# A minibinder against a Xanthomonadales GNAT acetyltransferase

The binder covers a mixed surface of a GNAT family N-acetyltransferase from a Xanthomonadales bacterium: a helix bearing small and charged side chains, an adjoining loop, and several strands with tryptophans nearby. All structures and binding effects described here are computed, and none is measured.

Target sequence: MTVDVQSPPPLQAGSLSLRAPVMKDLPALTAVWGDPRVARYWTGDPLSADECRAKLDGILAANAAGDCLQWGVSTEPTGALIGTCTIWKIDRGQRRAELGIAIGADHWGRGHARAALGRVLQYGFEDLQLHRLEADVDPDNAASLRLFEALGFQREGLLRQRWFMHGRWCDSVLLGLLQPEWAEYGMR

Starting 64-residue minibinder: MRRPVRLRYTLREGGQVVAEFEIEIEEDSPELRAAARREALAEAVRRGLWKSERQRLSEEEVPS

The predicted pose of the binder on its target:
């Protein structure tokens, strides 16, 4: 018996289009993932061209298997992707998942990350019926901390030396958002 | 005569190894390396190991 393959459905977040990436998106995503400004608090080092190709192949495979939902973000419906937004670590039994976002540095400061995350939050709570969404943010990444807090996430703890990146151990700030909190937030 | 190549794919998350996959290809060509990479990624997905945007997959040739 074959489990139905699930792909991220197209979504609209204000003027942004969210859609499943395809291999044609590789040049745009390479520009995002190969930028050291983007990689600093994410993968650590920028991805090489071969690593970007592998990562996109992984996104396509994971989306096809329904193990995570990874959207490409663009400012126009058929335009080049400016980043990704992801629901991953999906635990259907505990109704929780983790969010991730990576927007190309040339597109920062325009509200795109907030718009994309906000729409993906709605999908996670309403369509996936999740109870809890999580984020893992380096404490030195003040912009990301402010972004998640602006969306209603609360800091819940610090995991010391959770990631080994750039030749050193890095901490994680854990943030969480519960469905009732998100529903109350949306009334404002 | 073909020269088989053994490739190791290492899945990392934040610098930590999550998994390794070894795949032998009949000869060293860009096409066979691409196919091996896709198989390593497909196996990671089937095992539920593809869990983070922080993950990266690297390739190295290893002695047979």
């Amino acid at each position: 018996m074959t489990v139905d393959v699930q792909s991220p459905p197209p979504l609209q977040a204000g003027s942004l289009s969210l859609r499943a990436p395809v291999m044609k998106d590789l040049p745009a995503l390479t520009a995002v993932w190969g930028d050291p400004r983007v990689a600093r608090y994410w993968t650590g080092d920028p991805l090489s061209a071969d690593e970007c190709r592998a990562k996109l192949d992984g996104i396509l495979a994971a989306n096809a298997a329904g193990d995570c939902l990874q959207w490409g973000v663009s400012t126009e419906p058929t335009g080049a992707l400016i980043g990704t937004c992801t629901i991953w670590k999906i635990d259907r039994g505990q109704r929780r998942a983790e969010l991730g976002i990576a927007i190309g540095a040339d597109h920062w400061g325009r509200g795109h990350a907030r718009a994309a995350l906000g729409r993906v939050l709605q999908y996670g709570f309403e369509d996936l019926q999740l109870h809890r969404l999580e984020a893992d943010v380096d404490p030195d990444n003040a912009a990301s901390l402010r972004l998640f807090e602006a969306l209603g996430f609360q800091r819940e703890g610090l995991l010391r030396q959770r990631w080994f990146m750039h030749g050193r151990w890095c901490d994680s700030v854990l943030l969480g958002l519960l469905q009732p909190e998100w529903a109350e937030y949306g009334m404002r | 005569m073909r020269r088989p190549v053994r490739l190791r794919y290492t899945l990392r998350e934040g610098g930590q190894v999550v998994a390794e996959f070894e795949i032998e290809i009949e000869e060293d060509s860009p096409e066979l390396r691409a196919a091996a990479r896709r198989e390593a990624l497909a196996e990671a997905v089937r095992r539920g190991l593809w869990k983070s945007e922080r993950q990266r997959l690297s390739e190295e040739e290893v002695p047979s």

The binder's first helix lies against the target helix carrying Ala54, Asp57 and Gly58, while the binder's following loop reaches the target's Trp42 and Trp163. Substitutions are always in the binder, and each design is compared with the parent, the best design so far.

## 1. L57V

L57V is predicted to be harmless. In the binder's third strand, valine rests on the target's Ala54 as leucine does, so a shorter hydrophobic group seems sufficient. Elsewhere, binder Gly15 loses its backbone hydrogen bond to target Phe164. The parent keeps leucine.

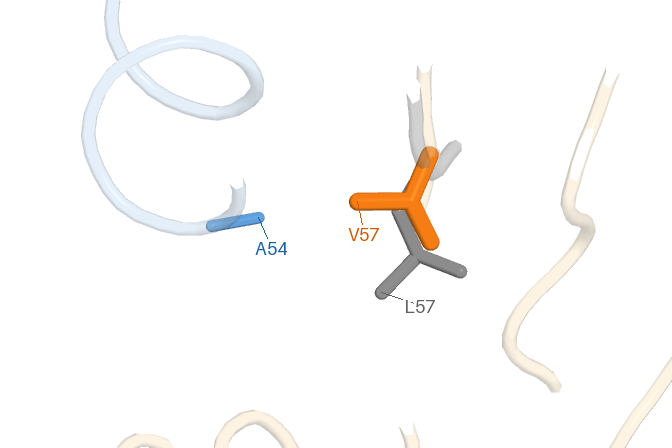
L57V beside target Ala54, with the old side chain gray, the new one orange and target residues blue. These views use one predicted model apiece and draw its polar contacts as dashes; some don't hold up in repeat predictions, and the text doesn't count them.

## 2. K51R + E53S + R56I

Predicted affinity decreases with K51R + E53S + R56I, and no reliable complex emerges. In the parent, binder Glu53 lies against target Trp42 and hydrogen-bonds to Thr86, while binder Arg56 forms a salt bridge with target Glu51. Serine has less reach and isoleucine has no charge, but no single substitution can be blamed.

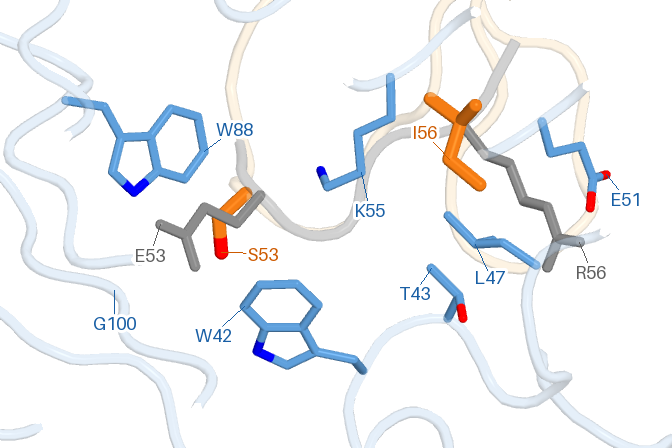
E53S and R56I with target Trp42, Thr43, Leu47, Glu51, Lys55, Trp88 and Gly100.

## 3. R37K + W50F + K51R

R37K + W50F + K51R is predicted to bind worse, and its placement is uncertain. The parent's Arg37 pairs with target Asp57, and its Trp50 covers target Lys55 and Gly58. Though conservative, these substitutions remove a guanidinium and an indole, either of which could matter.

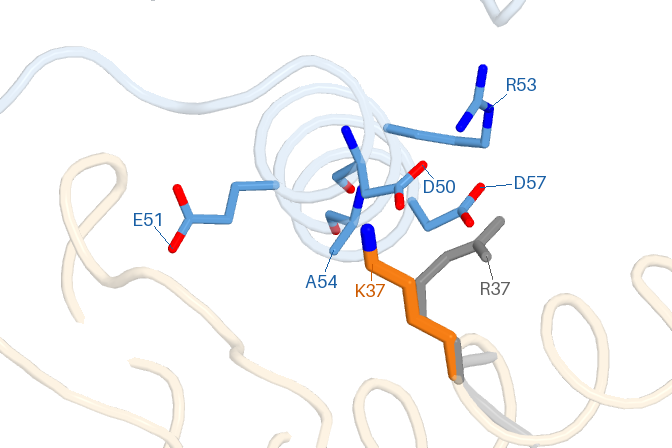
R37K, laid onto the earlier design's pose, near target Arg53, Ala54 and Asp57.

## 4. G14T + L41Q + K51R

The combination G14T + L41Q + K51R is predicted to be harmful. Binder Leu41 ordinarily sits over target Ala54, Asp57 and Gly58, a patch that may suit a polar amide poorly. Without a dependable model, that cannot be separated from the loop substitutions.

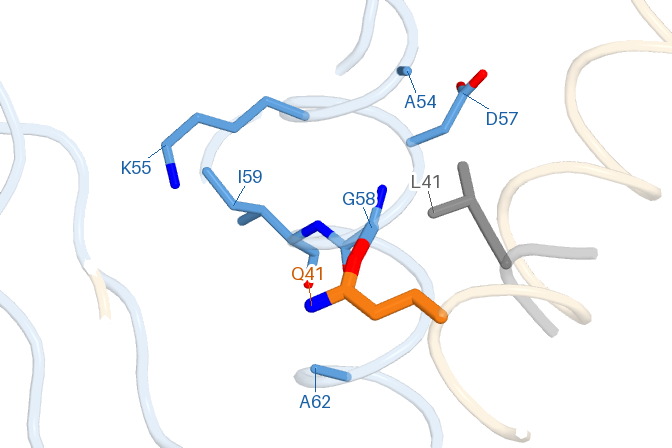
L41Q against target Ala54, Asp57, Gly58 and their neighbors.

## 5. G14F + V45Y + S52P

With G14F + V45Y + S52P, predicted affinity decreases and the binding mode is unresolved. In the parent, Gly14 grazes target Phe164 and Met165, Val45 grazes Ala61, and Ser52 leans on Trp88. The added rings may crowd the interface, or proline may distort the loop.

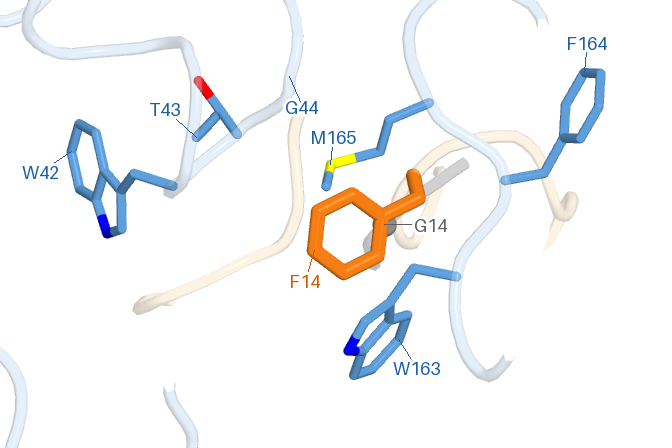
G14F near target Trp163, Phe164 and Met165.

## 6. L57K

L57K is predicted to bind worse, with no trustworthy pose. Since valine is tolerated here, the likely problem is the charge or flexibility of lysine where the binder meets the methyl group of target Ala54.

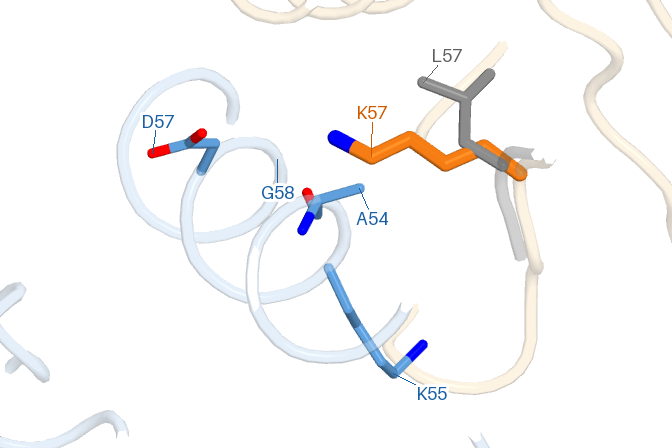
L57K, laid onto the earlier design's pose, beside target Ala54, Lys55, Asp57 and Gly58.

## 7. L41Q + K51E + R56E

L41Q + K51E + R56E is predicted to be harmful and cannot be placed with confidence. Glutamate at binder position 56 would face target Glu51 and Asp45, replacing attraction with repulsion. That is a plausible cause, although the other substitutions may contribute.

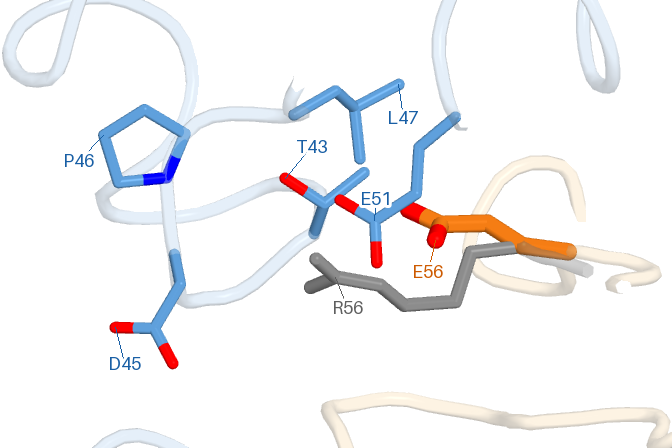
R56E with target Thr43, Asp45, Pro46, Leu47 and Glu51.

## 8. L41A

Predicted affinity increases greatly with L41A. Alanine in the binder's helix keeps contact with target Asp57 but gives up Ala54 and Gly58. Elsewhere, binder Ser58 gains a hydrogen bond to target Glu51, and binder Ser52 leaves Trp88. The binder may settle differently, but these contacts hardly explain so large a gain. This design becomes the parent.

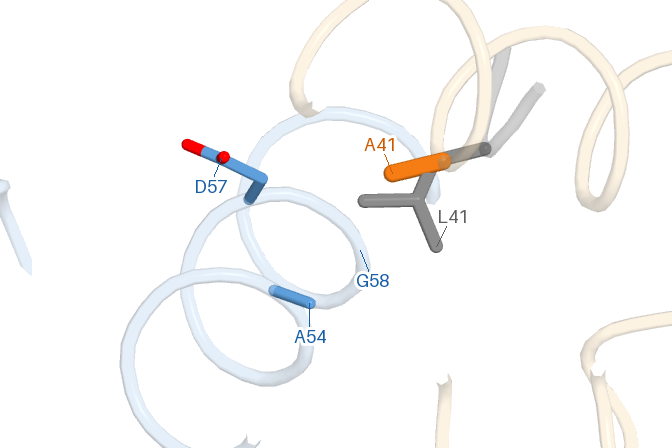
L41A opposite target Ala54, Asp57 and Gly58.

## 9. R56F

R56F is predicted to bind much worse. The binder's arginine hydrogen-bonds to the backbone of target Asp45 and Pro46 and pairs with Glu51. Phenylalanine lies against target Thr43, Leu47 and Glu51 but makes none of those polar interactions. Packing alone apparently cannot satisfy this acidic loop region.

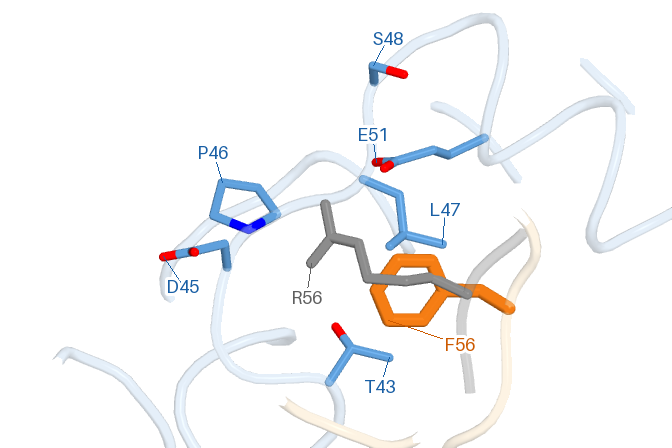
R56F among target Thr43, Asp45, Pro46, Leu47, Ser48 and Glu51.

## 10. R38H

Predicted affinity decreases with R38H, even though histidine hydrogen-bonds to target Asp57, which the binder's arginine only brushes. The contacts do not explain the loss. Perhaps a full positive charge near the aspartate is worth more than a bond from a mostly neutral ring.

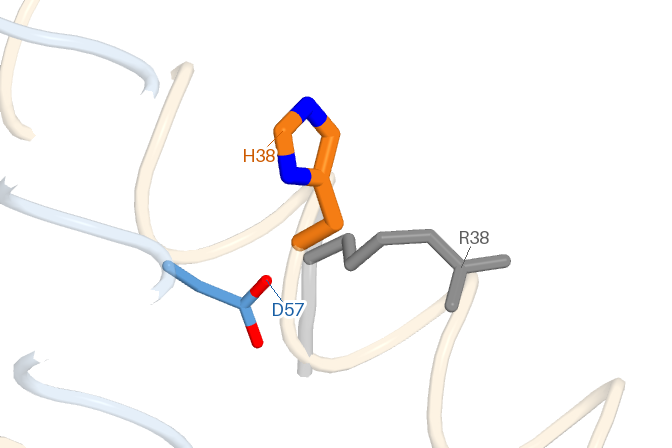
R38H next to target Asp57.

## 11. L32A + A41L + K51G

L32A + A41L + K51G is predicted to bind far better and becomes the parent. The restored Leu41 again covers target Ala54, Asp57 and Gly58. Binder position 32 has no persistent target contact before or after, and Gly51, like the lysine it replaces, only skims the surface near target Trp88.

The surrounding binder loop shifts its contacts. Trp50 gains a hydrogen bond to the backbone of target Gly58, and Ser52 returns to Trp88. Binder Glu53 trades a hydrogen bond to target Trp42 for one to Thr84 and leaves Trp88. Farther off, binder Gly15 loses its bond to target Phe164.

Glycine may let the loop fit more closely, though its effect is not isolated. With leucine back, only L32A + K51G separates this design from the start, so the gain over the start belongs to that pair.

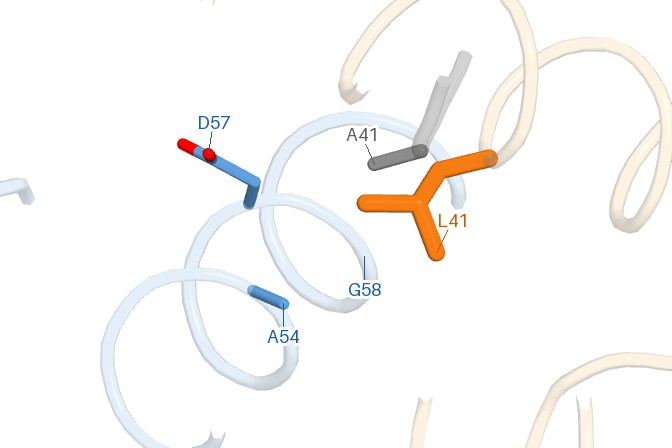
A41L opposite target Ala54, Asp57 and Gly58.

## 12. E13F + Q16N + R56M

E13F + Q16N + R56M is predicted to be very harmful, leaving no credible pose. The parent's Arg56 now forms salt bridges with target Asp45 and Glu51, which methionine cannot do. This fits the R56F result, but changes to binder Glu13 and Gln16, beside target Trp163, may add to the loss.

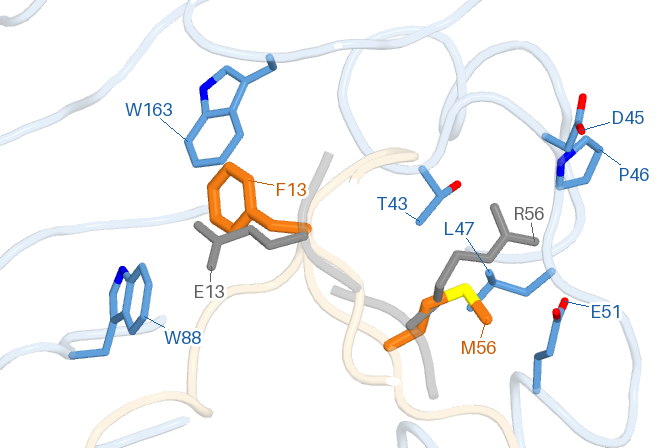
R56M and E13F with target Thr43, Asp45, Pro46, Leu47, Glu51, Trp88 and Trp163.

## 13. L41F + R54Q + L57F

Predicted affinity decreases sharply with L41F + R54Q + L57F. The phenylalanines touch the same target residues as the leucines. Binder Gln54 stays on target Trp42 but loses arginine's contact with Trp163 and its salt bridge to Asp136. That is the obvious suspect, though added bulk could also explain why binder Val45 leaves target Ala61 and binder Glu53 leaves Trp42.

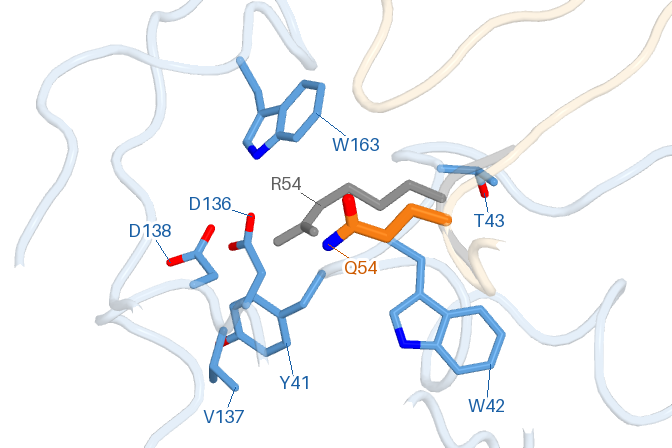
R54Q near target Trp42, Asp136, Trp163 and their neighbors.

## 14. R37K

On its own, R37K is predicted to bind worse. Lysine still touches target Ala54 but loses the salt bridge to Asp57 and the contact with Arg53. Binder Arg38 also stops packing against that aspartate. The charge is unchanged, so arginine's reach and shape probably matter.

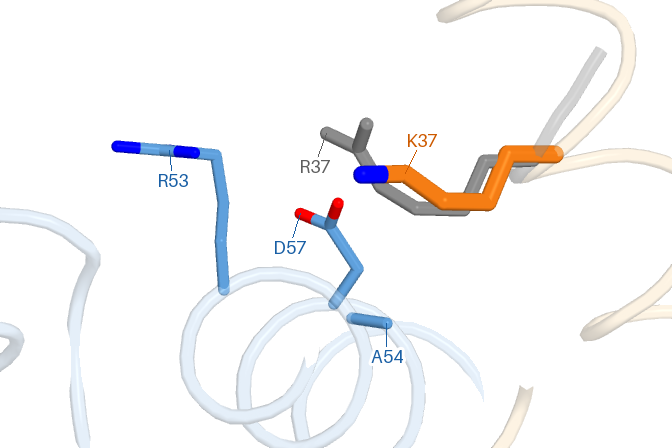
R37K beside target Arg53, Ala54 and Asp57.

## 15. E53P

E53P is predicted to be harmful. Proline keeps contact with target Trp42, and the backbone hydrogen-bonds to target Lys55. However, the binder loop no longer reaches Gly100 and Ile101 on the target's strand or bonds to Thr84 from this position. A long side chain with a polar tip seems to fit better.

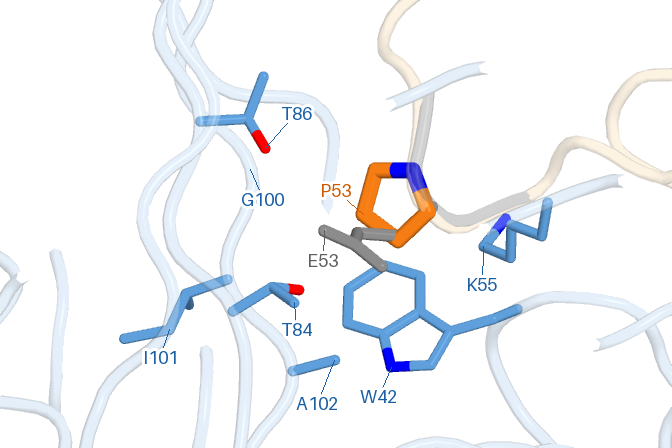
E53P with target Trp42, Lys55, Thr84, Gly100 and Ile101.

## 16. R38Q + E53M + L57A

R38Q + E53M + L57A is predicted to bind much worse. Binder Gln38 offers target Asp57 a hydrogen bond in place of the parent's salt bridge. Binder Met53 meets target Trp42 and Ala102 but cannot replace the bond to Thr84, and binder Ala57 scarcely reaches target Ala54. Binder Val45 also loses target Ala61, and Trp50 its bond to Gln70. The loss may be cumulative.

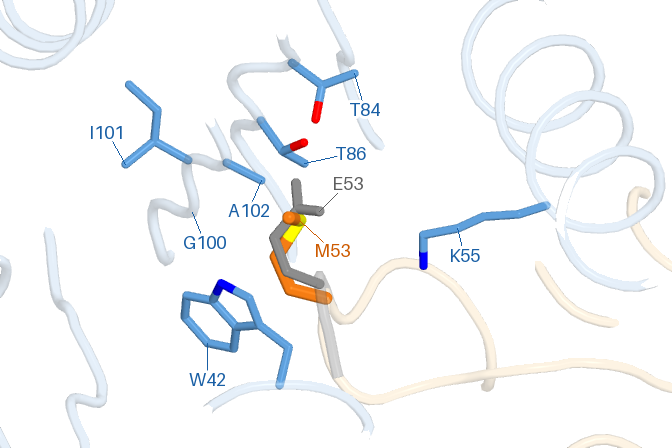
E53M with target Trp42, Thr84, Gly100, Ile101 and Ala102.

## What the target wants

The best design overall is design 11, which carries L32A + K51G relative to the start. It is predicted to bind far better than the start, with a confidently modelled interface.

Final sequence: MRRPVRLRYTLREGGQVVAEFEIEIEEDSPEARAAARREALAEAVRRGLWGSERQRLSEEEVPS

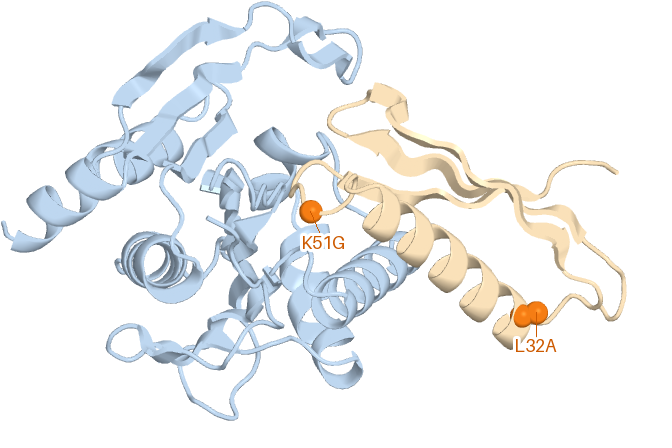
The final complex, with the target pale blue, the binder pale orange and side chains that differ from the start as orange spheres.

The predictions favor arginines facing the target's carboxylates: binder Arg56 against Asp45 and Glu51, and binder Arg37 and Arg38 against Asp57. Binder Arg54, which pairs with target Asp136 beside Trp42 and Trp163, also looks worth keeping, although it is never changed alone.

Against the target helix, they favor modest aliphatic side chains: leucine or valine at binder position 57, and leucine or alanine at 41. Alanine does better in the starting background, while leucine is part of the best design. In the binder loop, they favor keeping Trp50 over target Gly58 and Glu53 reaching Thr84, with Gly51 and the helix's Ala32 supported only as a pair.

The predictions argue against removing the charge at binder position 38 or 56, against lysine at 37 or 57, and against proline at 53.